# Nanobody mutations against a DUF1811 family protein

The target is a DUF1811 family protein from Alicyclobacillaceae, possibly a single domain of it: MALYSEMTLDELKEEMKSLQELGRKALEDKRWNEYEIHMTKWYLAKSYEILPSHSIEVGRRYAIAEEEQEYFTVTGLEGIMAWGFRESTGETDSLPIARLEEAPN

The starting binder is a 118-residue nanobody (VHH): QVQLVESGGGLVRPGGSLRLSCAASGSISSFFVMGWYRQAPGKQRELVARIFNDGVTDYADSVKGRFTISRDNAKNAVYLQMNSLKPEDTAVYYCNAGRIFRIRDGYWGQGTQVTVSS

Co-folded model of the target and the binder:
């Protein structure tokens, strides 16, 4: 498997399309572990796709896609990964940048 | 905390048409899949139609060619166009939506009654 970091934009888009098709098949077959693997990879590929143009800022608070009422304050950025801490627990964590969304004020 | 509200149900004669709408209280662009299920008295709830966030659709065999699902992200709504209705289409129709993670914990509407009768 080619590294996502080495893919062109077109290759990343094709990979994301393939992952979504695999996710749909896994969902249809109730193969939940495979579903989550494919969709987790989708977020990784999406993060590489947006990396050149993302606007994630160190020190800023974000909502987390797929997690309700949870916020993440970014303390560092490394490639596609944002380091930070979860507001609810104070626990440090890292998330792909495609998981971060503008928080409502 | 997204709420789904169905509308457009009613009484219709065989061969008639209805259009169901499902309005969401939040953005539907974040849902991986949205769709319609139905439950007739004494029967289990069954899938009617669903649409994925990339536009791929899936239909129960009993409704293919008669029903069409569509979504409008700008209006935060999903629609089910039901043509050539038959008495066996009589049921309560429910809107459903699922996010990528926790897909099994999806959101459900309260349902809208569709009755096909002469």
């Amino acid at each position: 498997m080619a590294l996502y970091s080495e893919m062109t934009l077109d290759e990343l888009k094709e990979e994301m399309k393939s992952l979504q098709e695999l996710g749909r098949k896994a969902l249809e077959d109730k193969r939940w572990n495979e579903y989550e693997i494919h969709m987790t990879k989708w977020y990784l590929a999406k993060s590489y796709e947006i990396l050149p143009s993302h606007s994630i800022e160190v020190g800023r608070r974000y909502a987390i896609a797929e997690e309700e009422q949870e916020y993440f304050t970014v303390t560092g950025l490394e490639g596609i990964m944002a380091w930070g801490f979860r507001e609810s627990t104070g626990e440090t964590d890292s998330l792909p940048i495609a998981r971060l969304e503008e928080a409502p004020n | 905390q997204v709420q789904l509200v169905e509308s457009g149900g009613g009484l219709v004669r065989p061969g008639g048409s209805l259009r169901l709408s499902c309005a969401a209280s939040g953005s539907i662009s974040s849902f991986f899949v949205m769709g319609w299920y139905r439950q007739a008295p004494g029967k289990q709830r069954e899938l009617v139609a669903r649409i994925f966030n990339d536009g791929v659709t899936d239909y129960a065999d009993s409704v293919k060619g008669r029903f069409t699902i569509s979504r409008d992200n700008a209006k935060n709504a999903v629609y089910l166009q039901m043509n050539s209705l038959k008495p066996e289409d009589t049921a309560v129709y429910y809107c459903n939506a699922g996010r990528i993670f926790r897909i099994r914990d999806g959101y459900w509407g309260q349902g809208t009654q569709v009755t096909v009768s002469s």

Numbering is sequential along each chain and follows no antibody scheme. All structures and binding outcomes here are computational estimates, and none has been measured.

The site has a helical face and a neighboring acidic loop. On the helices, the target's Q20, R24 and L27 meet CDR2, while its L27, W32, Y35, M39 and Y43 offer a largely hydrophobic surface to CDR3. The loop carries the target's E66, E67 and E68, with its E101 nearby. Each mutant is built on, and compared with, the best design so far, called the reference.

Mutant 1. G98A adds a methyl group in CDR3, where the glycine has no steady contact with the target. As modeled, it appears to enhance binding, and it becomes the reference. The alanine makes no steady contact either, but the backbone of binder F101 gains a hydrogen bond to target E66, while binder Q1 loses one to target E68. The benefit is probably indirect, since alanine restricts the backbone and may steady the base of the loop.

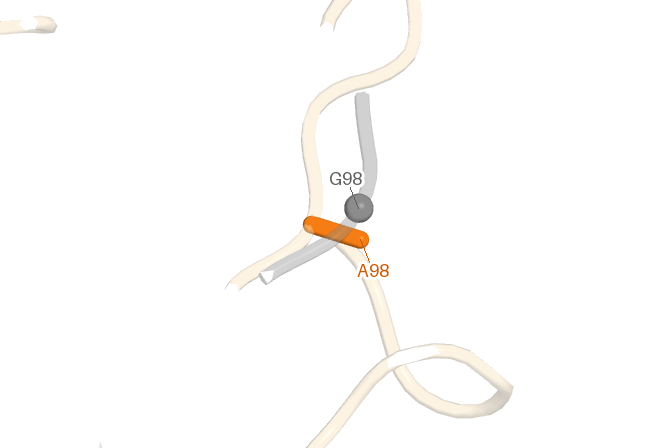
G98A, with no target residue near enough to draw; close-ups show the old side chain in gray, the new one in orange and target residues in blue. Dashes in these pictures mark polar contacts in a single prediction; some don't hold up in repeat predictions, and the text doesn't count them.

Mutant 2. D54Y replaces a CDR2 aspartate that rests against and hydrogen-bonds to target Q20 and forms a salt bridge with target R24. Predicted engagement of the target wanes, and the reference stands. The tyrosine lies against Q20 and bonds to its backbone, and binder D58 takes over the bridge to R24. Binder N53 loses its hydrogen bond to Q20, so in this background the ring may not repay the polar contacts it disrupts.

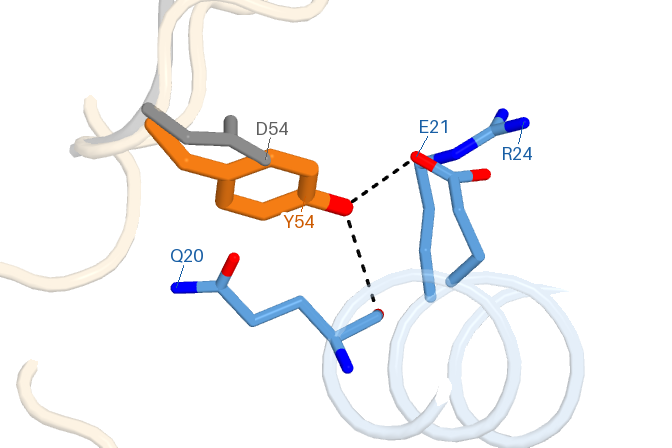
D54Y beside target Q20, E21 and R24.

Mutant 3. F52L shrinks a CDR2 residue that lies against target R24 and L27. The mutant is predicted to be strongly affinity-lowering and is dropped. No reliable bound arrangement emerges, so its contacts cannot be read. A flat ring probably covers the arginine's long side chain and the neighboring leucine in a way that a smaller, branched group cannot.

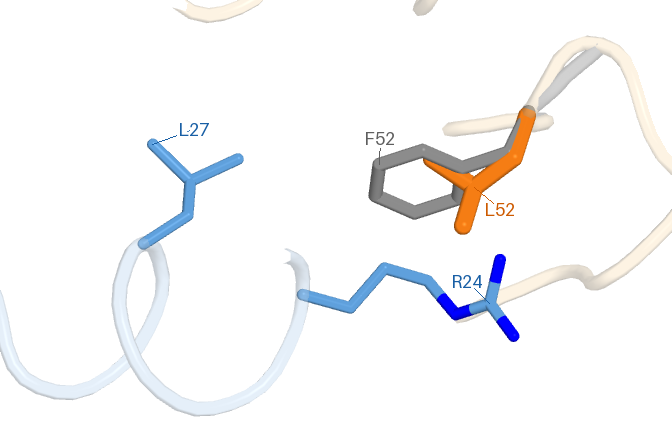
F52L superimposed on the reference pose, with target R24 and L27.

Mutant 4. I103T alters a CDR3 isoleucine nestled among target L27, W32 and Y35. Affinity is estimated to be far lower than that of the reference, which stays. The model cannot place this mutant with confidence. Threonine keeps the branched shape but is shorter and carries a hydroxyl, likely a poor match for this hydrophobic patch.

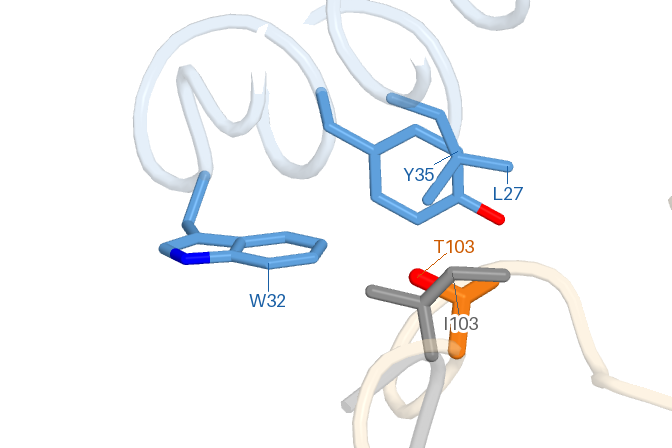
I103T among target L27, W32 and Y35.

Mutant 5. F101P changes a CDR3 residue that contacts target M39, T40, Y43 and E66 and has a backbone hydrogen bond to E66. Introducing it sharply decreases predicted affinity, and it is not kept. No dependable complex is obtained. Proline removes both the aromatic ring and the backbone NH, and it constrains the loop; any of these could contribute.

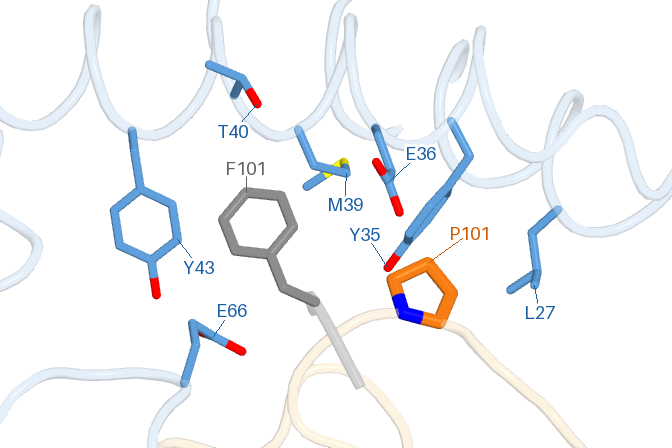
F101P overlaid on the reference pose, with target residues including M39, T40, Y43 and E66.

Mutant 6. S30R lengthens a CDR1 serine that only grazes target E101. Carrying it, the nanobody is expected to bind about as well as the reference, which is retained. The arginine forms a salt bridge with E101, but binder R99 loses its bridge to target E68 and binder Y107 stops leaning on that residue. The gain and the losses may simply cancel.

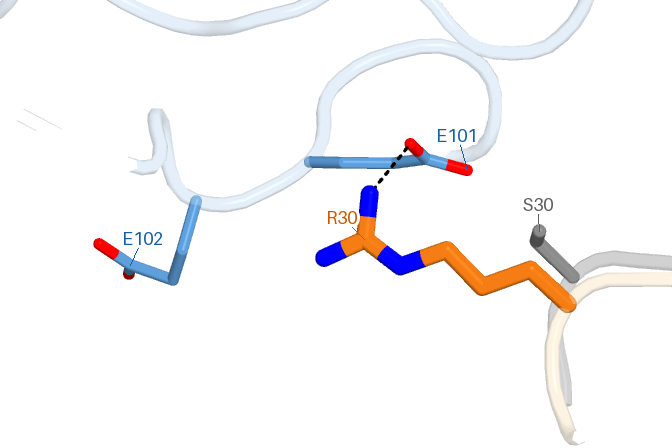
S30R near target E101 and E102.

Mutant 7. R104I replaces a CDR3 arginine that lies against target W32. In the model it appears to impair binding, so the arginine stays. Isoleucine also touches W32, and the contacts alone do not explain the drop. Arginine's long, flexible, positively charged side chain may suit the tryptophan ring better than a plain hydrophobic group does.

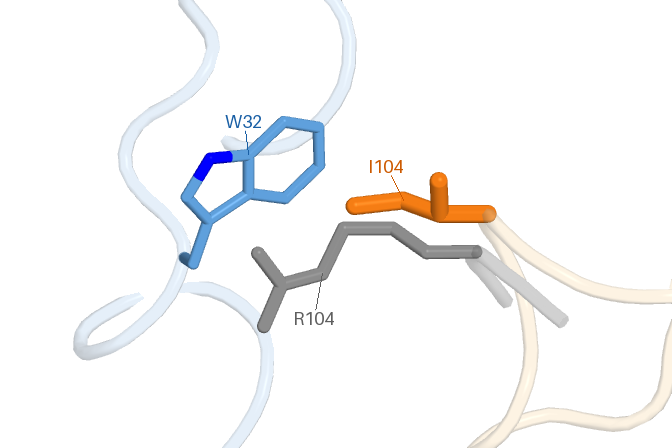
R104I next to target W32.

Mutant 8. Y107V removes a CDR3 tyrosine that hydrogen-bonds to and rests on target E68. Predicted engagement persists about unchanged, and the mutation is not carried forward. Valine has no steady contact with the target, which suggests that the tyrosine's contacts contribute little in this background.

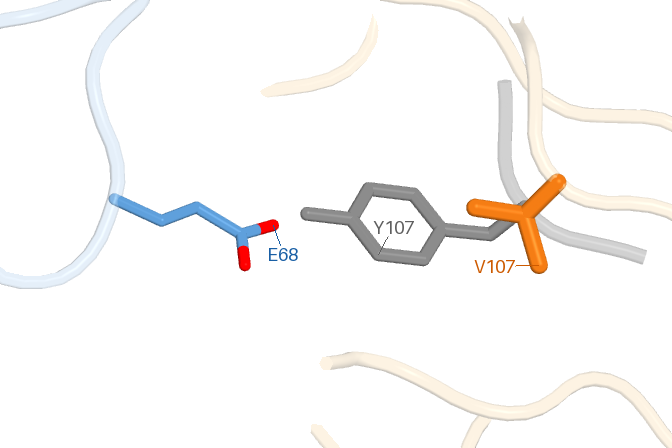
Y107V with target E68.

Mutant 9. R99F exchanges a CDR3 arginine that touches target E66 and forms a salt bridge with target E68. The mutant is predicted to be affinity-enhancing and becomes the reference, now carrying G98A and R99F. The ring lies along target E66, E67 and E68. Binder V2 reaches E68, and binder I28 gains a contact with target A63 and a backbone-to-backbone hydrogen bond with E68. Binder F101 gives up its bond to E66, and binder Y107 no longer rests on E68. Glutamates have nonpolar stems, and covering these while CDR1 settles against the loop seems to outweigh the lost charge pair.

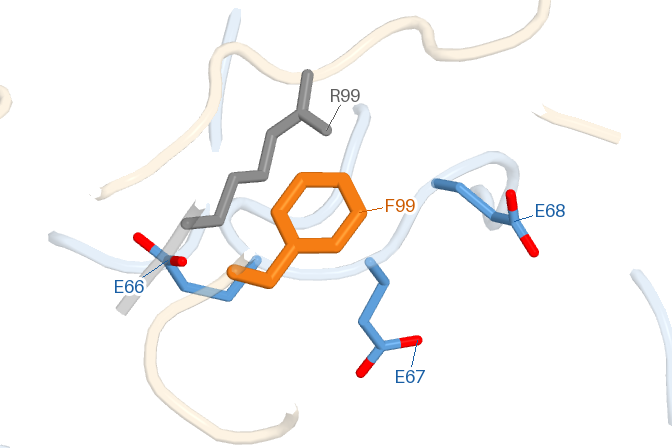
R99F alongside target E66, E67 and E68.

Mutant 10. Y107R puts a positive charge in place of the CDR3 tyrosine that hydrogen-bonds to target E68. Its estimated affinity is lower than that of the reference, and it is set aside. The arginine forms a salt bridge with E68, but the newly gained contacts of binder V2 and I28 disappear. Since valine was tolerated earlier, the cost more likely comes from arginine disturbing the fit around E68 than from losing the tyrosine.

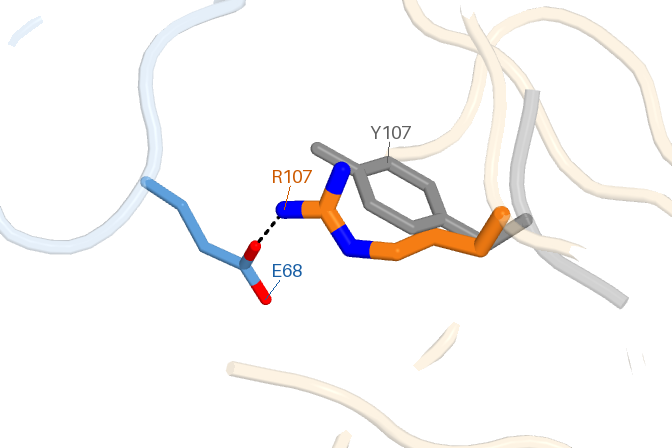
Y107R with target E68.

Mutant 11. F101L trims the CDR3 ring that now touches target E36, M39, T40, Y43, E66 and R99. Introducing it decreases predicted affinity, and the reference is unchanged. Leucine keeps M39, Y43 and E66 and bonds to E66 through its backbone, but misses the other three. Other CDR3 residues gain contacts, while binder I28 and S29 lose hydrogen bonds to the target backbone. The smaller side chain may fill the site less well and shift CDR1.

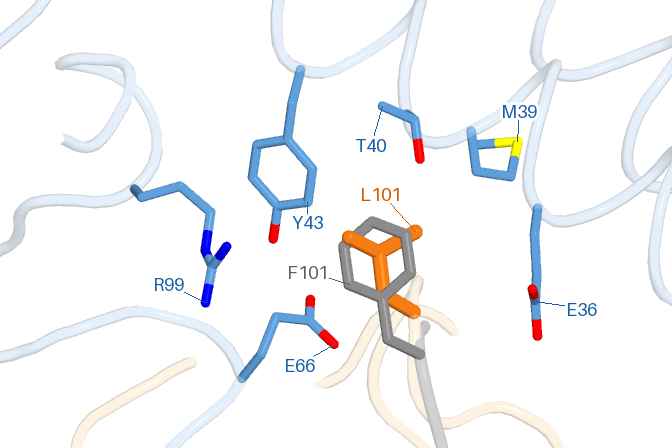
F101L among target E36, M39, T40, Y43, E66 and R99.

Mutant 12. R50A truncates a CDR2 arginine that only brushes target L27 and E28. With it, the nanobody is predicted to be a much weaker binder, so it is discarded. The model finds no convincing docked position. Such light contacts do not account for the loss; the arginine may support nearby binder side chains or offset the charge of target E28.

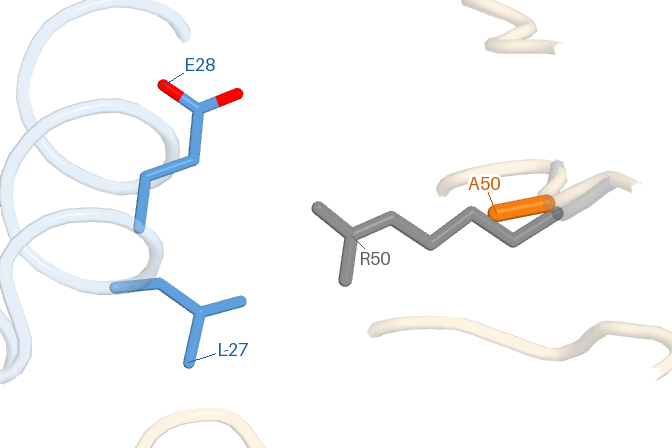
R50A placed on the reference pose, with target L27 and E28.

Mutant 13. S29G strips a CDR1 serine that hydrogen-bonds to target E101 and to the backbone of target I64 and E67. As modeled, it appears to weaken binding, and the serine is kept. Glycine makes only a faint contact with E101, although binder Y107 again rests on target E68. The small hydroxyl probably helps pin CDR1 to the acidic loop, and glycine may also loosen the backbone.

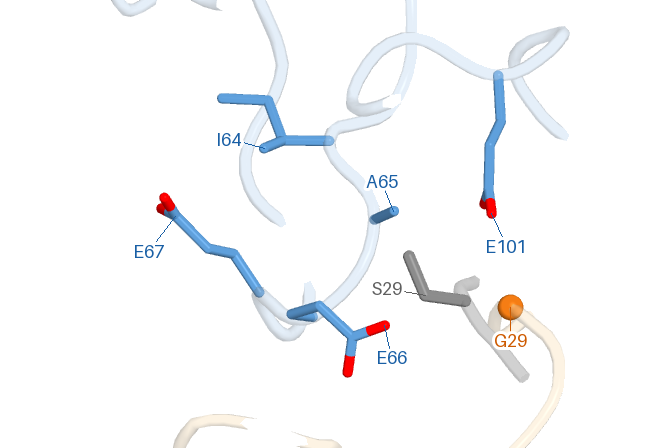
S29G beside target I64, A65, E66, E67 and E101.

Mutant 14. D54Y is tried again, now with R99F present; here the CDR2 aspartate touches target Q20 and forms a salt bridge with target R24. Predicted engagement intensifies, and this mutant becomes the reference. The tyrosine rests on Q20, and binder D58 again takes up the bridge to R24. Three contacts lapse: binder I28 with target A63, binder I100 with target Y35, and binder F101 with target E66. Unlike in mutant 2, no hydrogen bonds to Q20 are given up, which may explain the reversal. A mutation's value can depend on the rest of the binder.

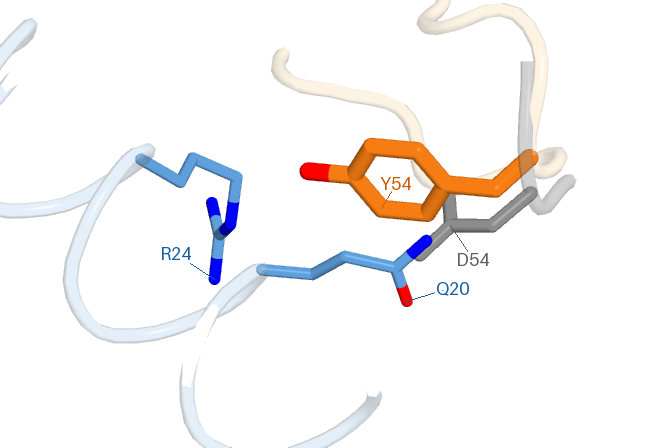
D54Y beside target Q20 and R24.

Mutant 15. R104Y substitutes an aromatic ring for the CDR3 arginine lying against target W32. It is predicted to be severely affinity-lowering and is not adopted. No trustworthy binding geometry is found. Together with R104I, this suggests that the position needs arginine's charge or flexible reach, which neither replacement supplies.

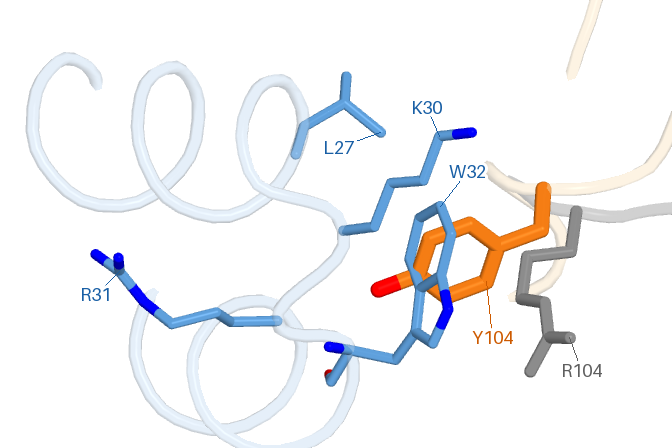
R104Y superimposed on the reference pose, with target L27, K30, R31 and W32.

Mutant 16. F101L is repeated with D54Y present, where the CDR3 phenylalanine contacts target E36, M39, T40 and Y43. Affinity is estimated to be far below that of the reference, which stays. Leucine again holds M39, Y43 and E66, with a backbone bond to E66, and misses E36 and T40. Binder S29, R102 and Y107 gain contacts, but binder S27 and I28 lose some with target E68 and Q69. In both backgrounds, a smaller residue here seems to unsettle CDR1.

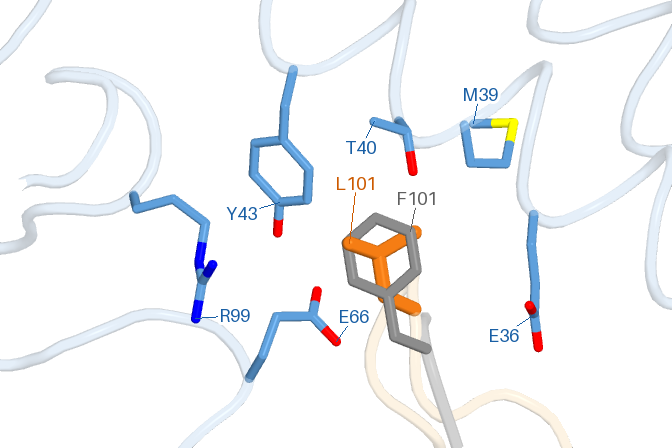
F101L with target E36, M39, T40, Y43, E66 and R99.

Mutant 17. S27F enlarges a CDR1 serine that touches target E68 and hydrogen-bonds to its backbone. Introducing it greatly decreases predicted affinity, and it is left out. The ring still touches E68, but the hydrogen bond is gone, as is binder V2's contact with that residue. New contacts from binder G26, I28 and S30 do not appear to compensate. The position probably needs a small polar side chain that can approach the target backbone.

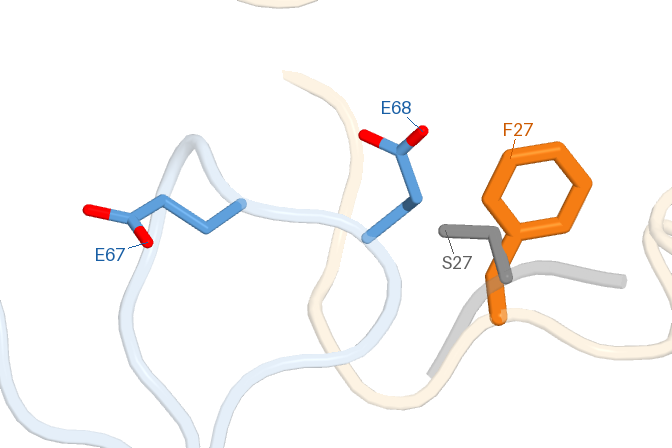
S27F near target E67 and E68.

Mutant 18. F101W puts a larger ring in place of the CDR3 phenylalanine that contacts target E36, M39, T40 and Y43. Carrying it, the nanobody is expected to bind much more weakly, and the reference holds. Tryptophan keeps E36 and T40 and reaches target E66 and R99, but loses M39 and Y43. Binder G26, I28 and S30 gain contacts, while binder F99 leaves target E67. Of the residues tried, only phenylalanine spans all four helical partners, suggesting a close requirement for size and shape.

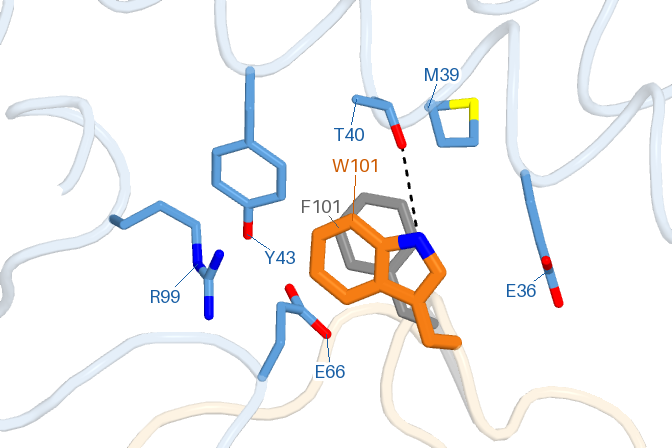
F101W among target E36, M39, T40, Y43, E66 and R99.

Mutant 19. D58G removes the CDR2 aspartate that forms a salt bridge with target R24. As modeled, it appears to impair binding badly, and it is not kept. The mutant cannot be docked with any certainty. With tyrosine at binder position 54, D58 is the only acidic partner of R24, so losing it plausibly leaves that charge unpaired. Glycine's flexibility may add to the cost.

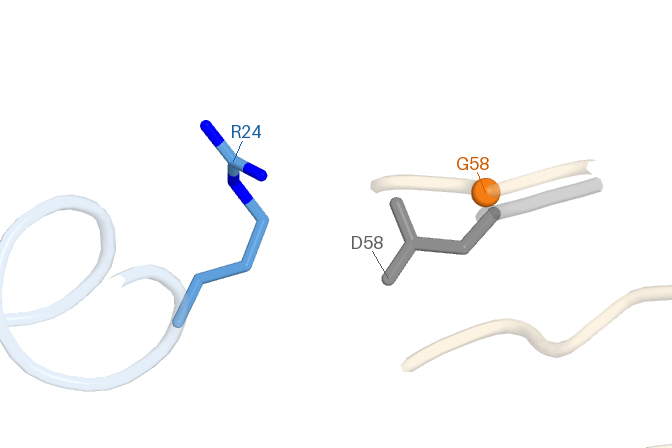
D58G overlaid on the reference pose, with target R24.

The best design overall is mutant 14, carrying D54Y, G98A and R99F. It is predicted to bind far better than the starting nanobody, and its interface is modeled with confidence.

Its sequence is: QVQLVESGGGLVRPGGSLRLSCAASGSISSFFVMGWYRQAPGKQRELVARIFNYGVTDYADSVKGRFTISRDNAKNAVYLQMNSLKPEDTAVYYCNAAFIFRIRDGYWGQGTQVTVSS

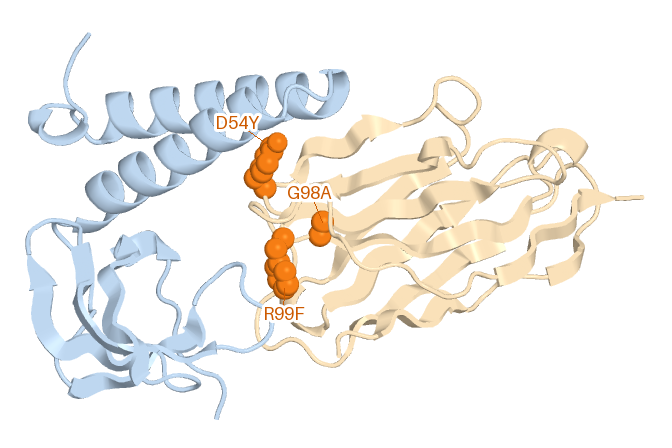
The whole final complex, with the target in pale blue, the binder in pale orange and the side chains that differ from the start as orange spheres.

On the target's helical face, the predictions favor well-fitted hydrophobic side chains: binder F52 against target R24 and L27, binder I103 among target L27, W32 and Y35, and binder F101 across target E36, M39, T40 and Y43. Binder I100, never mutated, also contacts this face. Arginine is preferred at binder 104, beside target W32, and at binder 50, despite its light contacts. Target R24 appears to want an acidic partner. Binder D58 supplies one once position 54 is tyrosine, a change favored only with R99F present.

At the acidic loop, the predictions favor close fit and backbone hydrogen bonds over added positive charge. That means phenylalanine at binder 99, alanine beside it at 98, serines at 27 and 29, and the backbone of binder I28 paired with target E68. New salt bridges from binder 30 or 107 bring no predicted gain. The models argue against shrinking binder F52, making I103 polar, resizing F101, adding bulk at S27, and removing the side chains of S29, R50 or D58.